# Fitting a minibinder to an epimerase/dehydratase

This site asks a binder to cover exposed tryptophans, accommodate both lysines and acidic side chains, and occupy a pocket where greasy and polar groups mix. The target is an NAD-dependent epimerase/dehydratase family protein from Alteromonadales. All structures and binding effects here are computed, not measured, and may be mistaken.

Target sequence: MLNNTGLIGSTGFVGSNICCGLENGSKLFNSKNIQEITDQKFDVLYITAIQAKKWWANQNAEEDKALIDGLFEHLETVKANKVVFISTVDVYQPPLNADEDTPSNKDIHAYGANRLYAEEKVKSLFVDVHIIRLQGLVANNLTKNIVFDLKNKNILETINPESALQWYPLSRLNRDIEKVIEHNIPLINLSVEPVKTQDIINIAPLTADEKAIVSTNPMNPAFYDVKSKYAELFDGKNGYIVSAEESLAEIQKYFKS

Starting binder: GKLEIPTKNGRVITHDNFSPEERKGFEERVAEHSKGVDLSSPEAVEALALKVLAIMREGDDSR

The two are predicted to dock like this:
Amino acid sequence: MLNNTGLIGSTGFVGSNICCGLENGSKLFNSKNIQEITDQKFDVLYITAIQAKKWWANQNAEEDKALIDGLFEHLETVKANKVVFISTVDVYQPPLNADEDTPSNKDIHAYGANRLYAEEKVKSLFVDVHIIRLQGLVANNLTKNIVFDLKNKNILETINPESALQWYPLSRLNRDIEKVIEHNIPLINLSVEPVKTQDIINIAPLTADEKAIVSTNPMNPAFYDVKSKYAELFDGKNGYIVSAEESLAEIQKYFKS
Amino acid sequence: GKLEIPTKNGRVITHDNFSPEERKGFEERVAEHSKGVDLSSPEAVEALALKVLAIMREGDDSR
């Protein structure tokens, strides 16, 4: 058990799901207190504060990059034996048939390009870095995405049943990170077997009236199929750490919660 | 934040957990995309609102 753990982004969606597994005495940072991190030293530092707001970043590329720079300016004097950095599979374009050995393409949408930039920044500041690229997310405190929309009856018309998306259950995250650290993995996609959105709609808690409006004015379909060369190390197969069956079961658990 | 958008026929389009930044972005996108739209048509107004919400939701299904 590590003695001095820091978590940046502790009040955010991903950060709050990490926080529940941390020891008492861990140091928690968010935008309100991040300046207090200066000169501090950690055994493990979790960095989860890079905003996951793709539409905004793509329309505000320079401001998005400035927010990233501002975060890392706070970290210039920080020491950490190990860093866990939360990134995204949206650094792959297209996000298809890619794994950790797939070369980075910096000539992509601003959201992805700026997250690649953030990955390089964290590696420039710290020696022992574990980069965790996450996919679509499921957890009880979910506040957005089509899984949230189906449970909360939100903009059901726009859901496209033909999309095939990868849904990672955040209940796994702390255990999977422990294995990443144990095996000294510098970069990993926490890959999930894709699920057709129609299969999620089929298990969603919808009334007859709600079923009548689902997918009546759909957005364009989206397709993700990012894999990991580490899948077998995590007891997965075919390049997926989490199976579609486990992913759907976690989604159904969220629908019933 | 909950966003509720009433339509002409009383149907309410909703989007839960709408931040102030997202609300501002939504209002800007509606103004931008409303040109040439027949705002007297409840179907056209509904389609506009849904299209703008879908644009602002792009990427929410990934990290």
């Amino acid at each position: 058990m590590l003695n001095n753990t820091g978590l940046i982004g502790s009040t955010g969606f991903v950060g709050s799901n990490i926080c529940c597994g941390l020891e008492n005495g861990s140091k928690l940072f968010n935008s309100k207190n991040i300046q207090e991190i200066t000169d501090q030293k950690f055994d493990v530092l979790y960095i989860t504060a890079i905003q996951a707001k793709k539409w905004w970043a793509n329309q505000n590329a320079e401001e998005d990059k400035a927010l990233i720079d501002g975060l890392f300016e706070h970290l210039e004097t920080v020491k950490a034996n190990k860093v866990v950095f939360i990134s995204t599979v949206d650094v792959y374009q297209p996000p298809l048939n890619a794994d950790e050995d797939t070369p980075s393409n910096k000539d992509i949408h601003a959201y992805g390009a700026n997250r690649l930039y953030a990955e390089e920044k964290v590696k420039s500041l710290f020696v022992d870095v574990h980069i965790i690229r996450l996919q679509g997310l499921v957890a009880n405190n979910l506040t957005k995405n089509i899984v949230f929309d189906l449970k909360n009856k939100n903009i059901l018309e726009t859901i496209n049943p033909e999309s095939a998306l990868q849904w990672y259950p955040l209940s796994r995250l702390n255990r999977d990170i422990e294995k990443v650290i144990e095996h000294n993995i510098p970069l990993i996609n926490l890959s999930v077997e894709p699920v057709k959105t129609q299969d999620i709609i089929n298990i969603a808690p919808l009334t007859a009236d709600e079923k009548a409006i689902v997918s009546t004015n759909p957005m364009n379909p989206a397709f993700y199929d990012v894999k990991s060369k580490y899948a077998e190390l995590f007891d997965g197969k075919n390049g997926y750490i989490v199976s579609a069956e486990e992913s759907l079961a976690e989604i159904q658990k969220y629908f019933k919660s | 934040g909950k966003l509720e958008i009433p339509t002409k026929n009383g149907r309410v389009i909703t989007h839960d957990n709408f931040s102030p930044e997202e609300r501002k972005g939504f209002e800007e996108r509606v103004a931008e995309h409303s040109k040439g739209v027949d705002l007297s048509s409840p179907e056209a107004v509904e389609a506009l609102a849904l299209k703008v919400l879908a644009i602002m939701r792009e990427g929410d299904d990934s990290r």

Each step makes one or more swaps in the parent sequence, the best version so far of this 63-residue binder.

## The pocket and the tryptophan patch

Step 1. What does R29L+E58D+R63F do? Binder Arg29, in helix 1, hydrogen-bonds to target Gln59. In the binder's tail, Glu58 grazes target Lys54 and Trp55, while Arg63 occupies the pocket around target Val14, Thr88 and Leu134.

Prediction: Binding is improved, and this becomes the parent sequence. The binder shifts, setting Leu29 against target Gln59, Asp58 against target Lys54 and Phe63 against target Ser87. Removing a charge from the pocket may help, but no swap is isolated.

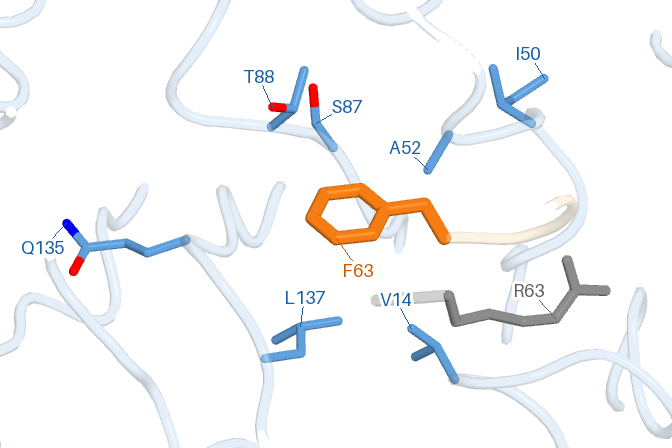
R63F near target Val14, Ser87 and Thr88, with the old side chain gray (overlaid on the new pose), the new orange and target residues blue. The close-ups each come from a single predicted structure, whose polar contacts are dashed; only those that persist from model to model count as bonds in the text.

Step 2. How does E22L+G25P+A47L fare? Binder Glu22 and Gly25, in helix 1, skim target Trp55; binder Ala47, in helix 2, skims target Asn217.

Prediction: It scores far below the parent sequence and is dropped. Its placement is too uncertain to assign contacts. Proline may disrupt helix 1, though either leucine could contribute.

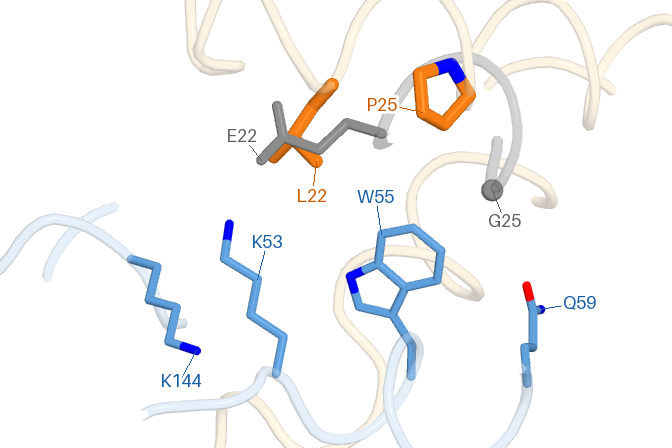
E22L+G25P near target Lys53, Trp55, Gln59 and Lys144.

Step 3. What about G25W+F63I? Binder Gly25 lies near target Trp55 and Gln59, and binder Phe63 meets target Ser87.

Prediction: Binding is essentially unchanged, so the parent sequence stays. Binder Trp25 covers target Lys53, Trp55 and Trp56, but Ile63 sits loosely and the binder's Glu21 loses its salt bridge. Gains and losses may cancel.

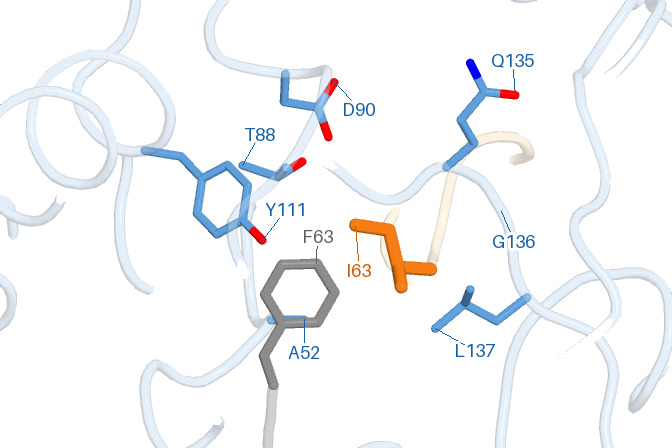
F63I near target Ala52, Gln135 and Leu137.

## Helix 2 and the pocket

Step 4. What follows from R57Q+D61G? Binder Arg57, in helix 2, forms a salt bridge with target Asp149 and a hydrogen bond with target Thr158. Tail residue Asp61 brushes target Ala52.

Prediction: The effect is positive, and both swaps are kept. In a shifted pose, binder Gln57 hydrogen-bonds to target Asp149 and, backbone to backbone, to target Asn145. Binder Asp58 gains a salt bridge with target Lys144. A shorter side chain and a flexible glycine may let the tail settle.

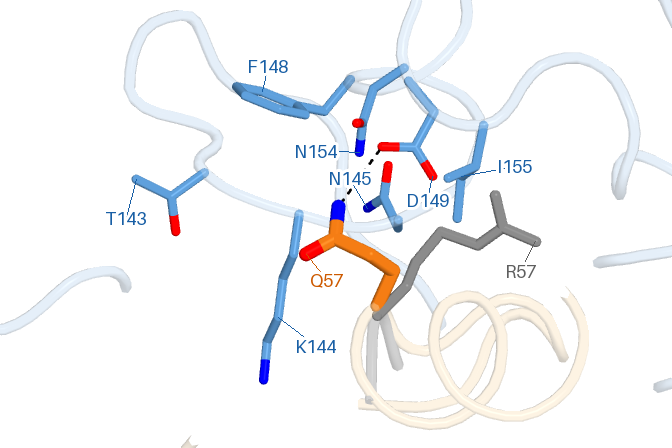
R57Q near target Lys144, Asn145 and Asp149.

Step 5. What does E21Y+F63R change? Binder Glu21, in helix 1, pairs with target Lys53 and hydrogen-bonds to target Trp56. Binder Phe63 now nestles among target Val14, Ile86, Leu134 and Leu137.

Prediction: Binding is greatly reduced, and neither swap is kept. Binder Tyr21 holds target Trp56 but lacks the salt bridge, while Arg63 loses target Val14 and Ile86. Burying a charge is a plausible cost, though both swaps may matter.

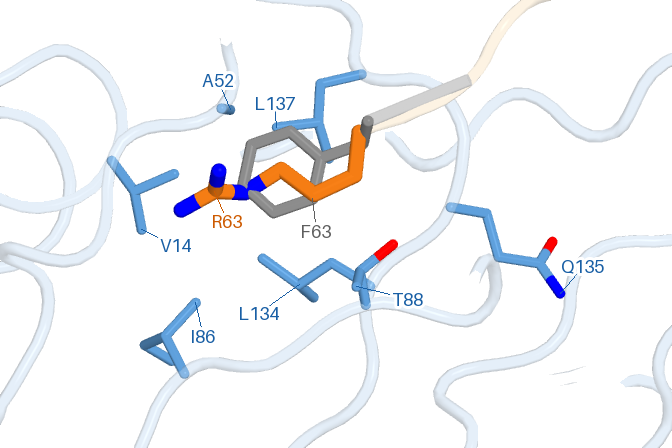
F63R near target Val14, Ile86 and Leu134.

Step 6. How does L29R+F63E compare? Binder Leu29 rests against target Trp55 and Gln59, while Phe63 fills the pocket.

Prediction: It is expected to hurt badly and is discarded. Binder Arg29 loses target Trp55, and Glu63 abandons the pocket contacts to pair with target Lys144. This again suggests that the pocket disfavors charge, without isolating the cause.

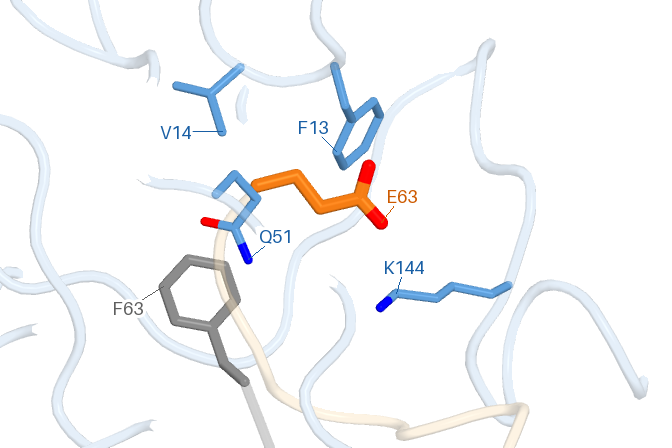
F63E near target Phe13, Val14 and Lys144.

## The binder's strand and loops

Step 7. What does S19T do? Binder Ser19 sits in a loop with no lasting hold on the target.

Prediction: Binding is about unchanged, and serine stays. Threonine finds no partner either, which probably explains the tolerance.

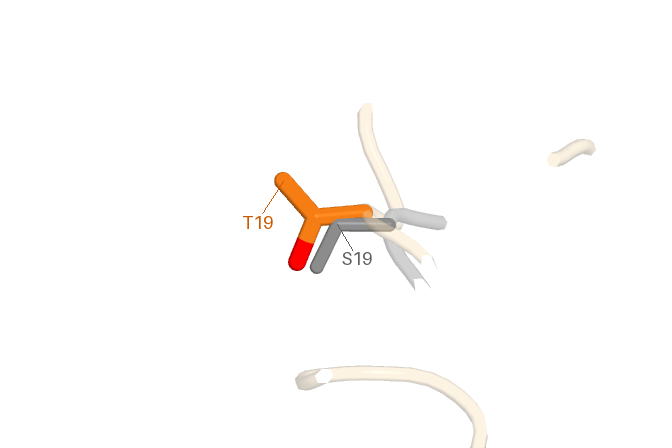
S19T, with no target residue close enough to draw.

Step 8. What comes of R11V+I13K+E21L? On the binder's second strand, Arg11 pairs with target Glu157 and Ile13 grazes target Ile155. Binder Glu21 engages target Lys53 and Trp56.

Prediction: The variant scores about level and is not adopted. Binder Val11 has no stable partner, and Lys13 and Leu21 make only glancing contacts. Both salt bridges disappear, so neither seems essential.

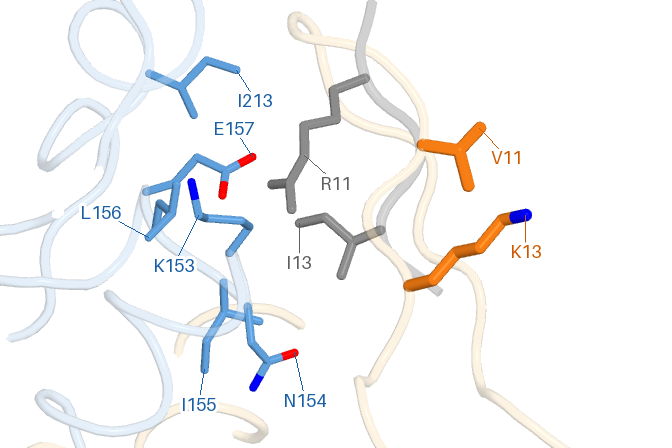
R11V+I13K near target Asn154, Ile155 and Glu157.

Step 9. How does S62E fare? Binder Ser62, in the tail, lightly touches target Lys54, Asp90 and Tyr224.

Prediction: The effect is negative, so serine remains. Glutamate gains no firm contact, and neighboring Phe63 loses target Val14 and Ile86. A longer, acidic side chain near target Asp90 may unseat the tail.

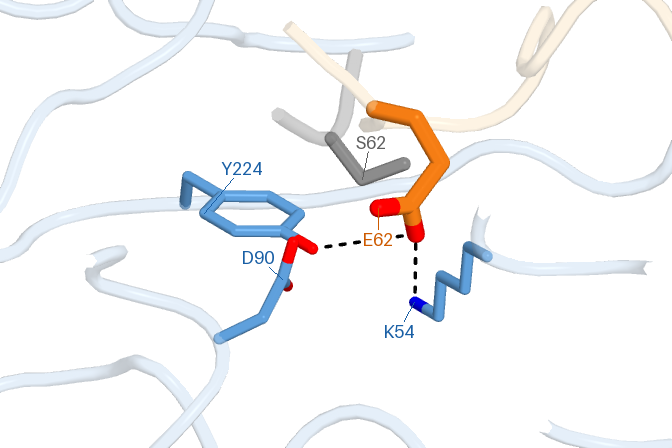
S62E near target Lys54, Asp90 and Tyr224.

Step 10. What about H15D? Binder His15 lies in a loop without a consistent target partner.

Prediction: It scores above the parent sequence and replaces it. Aspartate also lacks a partner, but binder Lys8 gains a hydrogen bond to the backbone of target Thr216, and binder Asn9 engages target Glu157 and Ile213. The benefit appears indirect; local contacts do not explain it.

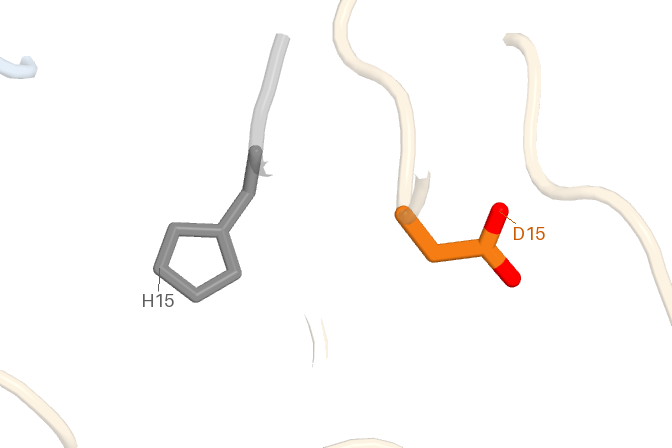
H15D, with no target residue within drawing range.

## The pocket and the helical face

Step 11. What does F63Y change? Binder Phe63 presses its ring into the pocket, while its backbone hydrogen-bonds to target Thr88, Asp90 and Tyr111.

Prediction: The effect is roughly neutral, and phenylalanine stays. Tyrosine preserves most contacts, suggesting room for an uncharged hydroxyl.

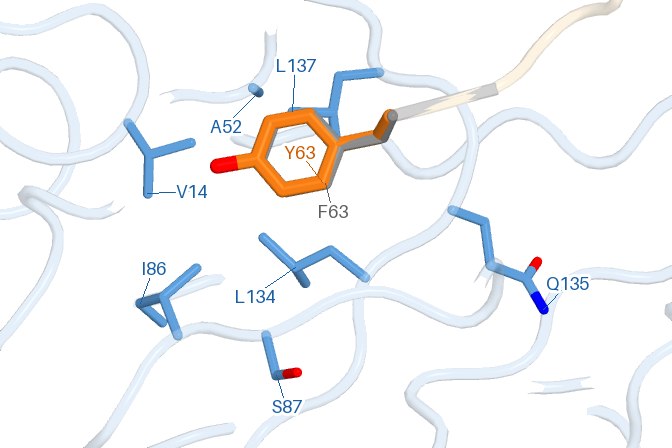
F63Y near target Val14, Ile86 and Leu137.

Step 12. How does L29Y+L53W compare? Binder Leu29 touches target Trp55 and Gln59; binder Leu53, in helix 2, leans on target Ile155.

Prediction: Binding is sharply reduced, so both leucines remain. The rings keep those partners, and Tyr29 adds a hydrogen bond to the backbone of target Trp55, yet binder Lys8, Glu21 and Gln57 lose contacts. Extra bulk may disturb the wider fit.

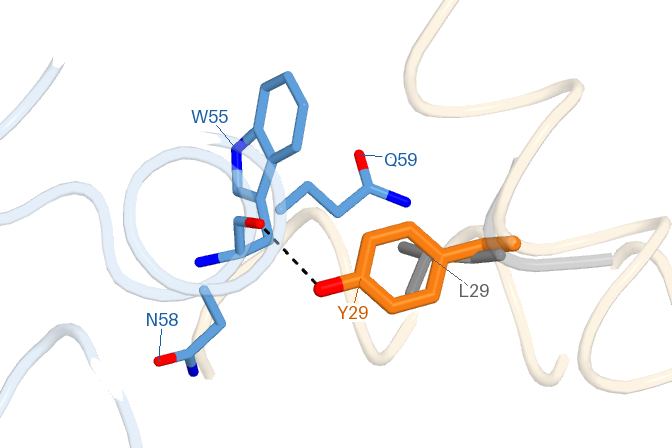
L29Y near target Trp55, Asn58 and Gln59.

Step 13. What follows from E21D+L53F? Binder Glu21 holds target Lys53 and Trp56, and binder Leu53 meets target Ile155.

Prediction: The pair scores below the parent sequence and is set aside. The shorter Asp21 merely brushes target Trp55, while Phe53 retains target Ile155. Since step 8 tolerates losing the Glu21 contacts, bulk at position 53 is a reasonable suspect.

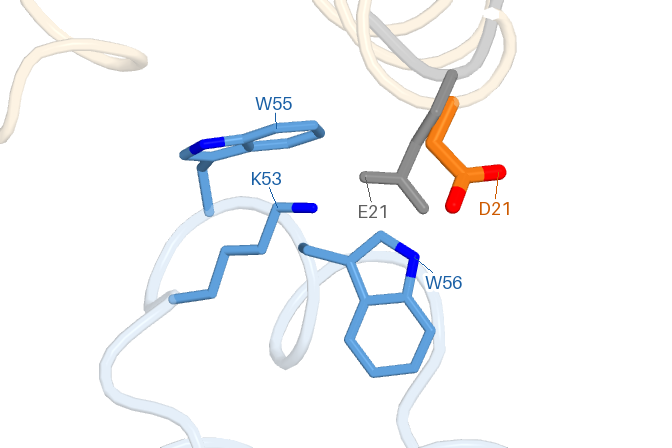
E21D near target Lys53, Trp55 and Trp56.

## The acidic rim and the tail

Step 14. What does N9D+S62D do? Binder loop residue Asn9 hydrogen-bonds to target Glu157 and touches target Ile213. Binder Ser62 lies near target Asp90.

Prediction: The effect is strongly negative, and the parent sequence stands. The binder shifts, Asp9 faces the like charge of target Glu157, and Asp62 only skims target Ala52. Binder Asp58 also loses its salt bridge. Repulsion at either swapped position could be responsible.

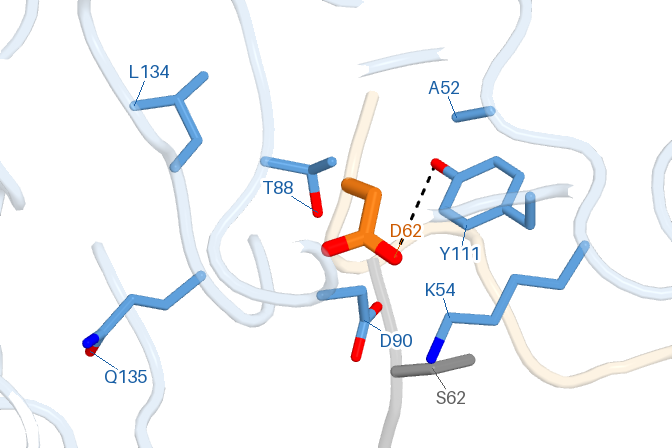
S62D near target Ala52, Lys54 and Asp90.

Step 15. How does Q57N+S62W fare? Binder Gln57 hydrogen-bonds to target Asn145 and Asp149 and lies against target Lys144 and Ile155. Binder Ser62 makes only light contacts.

Prediction: The swaps are expected to hurt and are dropped. Binder Asn57 keeps the hydrogen bonds but loses target Ile155. Binder Trp62 meets target Ala52, while Phe63 loses target Val14. Shorter reach or a crowded tail may explain this.

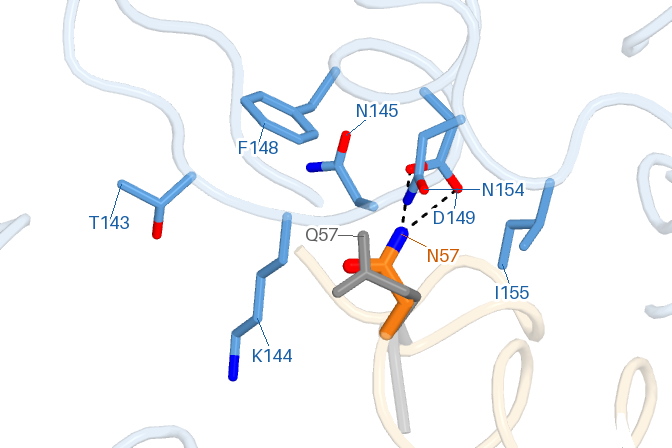
Q57N near target Asn145, Asp149 and Ile155.

Step 16. What comes of A54S+F63Q? Binder Ala54, in helix 2, sits against target Thr158 and Met219, and binder Phe63 occupies the pocket.

Prediction: Binding is about unchanged, and neither swap is adopted. Serine keeps alanine's partners. Glutamine retains the backbone hydrogen bonds and touches target Leu134, Gln135 and Leu137, so an aromatic ring appears optional.

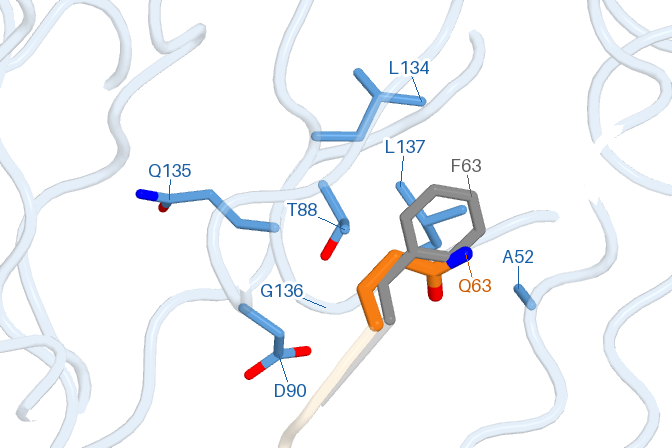
F63Q near target Thr88, Asp90 and Leu134.

Step 17. What does Q57R change? Binder Gln57 engages target Lys144, Asn145, Asp149 and Ile155.

Prediction: Binding is reduced, so glutamine stays. Arginine restores the salt bridge with target Asp149, but binder Glu21, Leu29 and Phe63 each lose contact elsewhere. This lone swap supports a role for glutamine in step 4; arginine's length may compromise the overall fit.

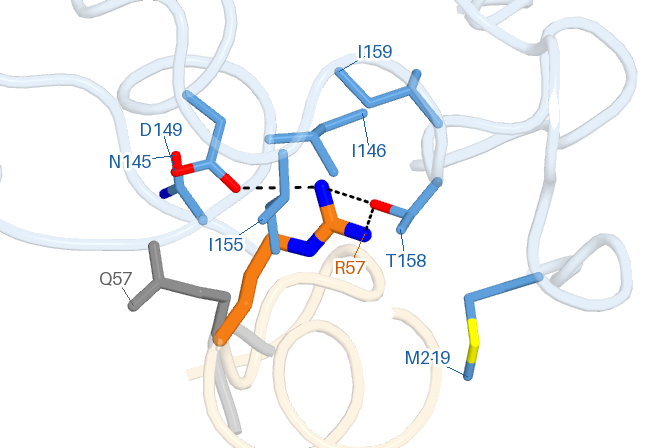
Q57R near target Ile146, Asp149 and Thr158.

## The whole interface

The best design comes from step 10 and carries H15D+R29L+R57Q+E58D+D61G+R63F. Its predicted binding is far better than the starting binder's, and its interface is modelled with confidence.

Final binder: GKLEIPTKNGRVITDDNFSPEERKGFEELVAEHSKGVDLSSPEAVEALALKVLAIMQDGDGSF

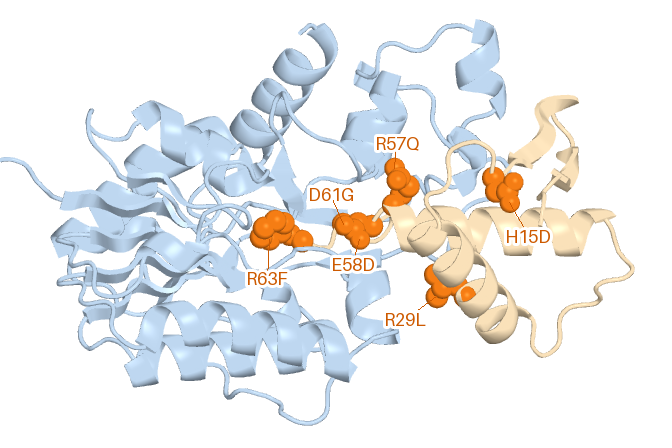
The final complex, with the target pale blue, the binder pale orange and changed side chains as orange spheres.

The predictions favor an uncharged residue at binder position 63, with backbone hydrogen bonds to target Thr88, Asp90 and Tyr111. Phenylalanine fits, as does tyrosine; isoleucine and glutamine are tolerated alongside other swaps. The favored tail has small residues at 61 and 62, with aspartates at 58 and 60 facing target Lys144 and Lys54.

On the helices, they favor glutamine over arginine at 57, beside target Asp149, and leucines at 29 and 53 against target Trp55 and Ile155. In the loops, the favored binder has aspartate at 15 and neutral asparagine at 9, beside target Glu157.

They argue against glutamate at 62 and, less certainly because the swaps come in groups, against charge at 63, aspartate at 9 or 62, large rings at 29, 53 or 62, and proline within helix 1.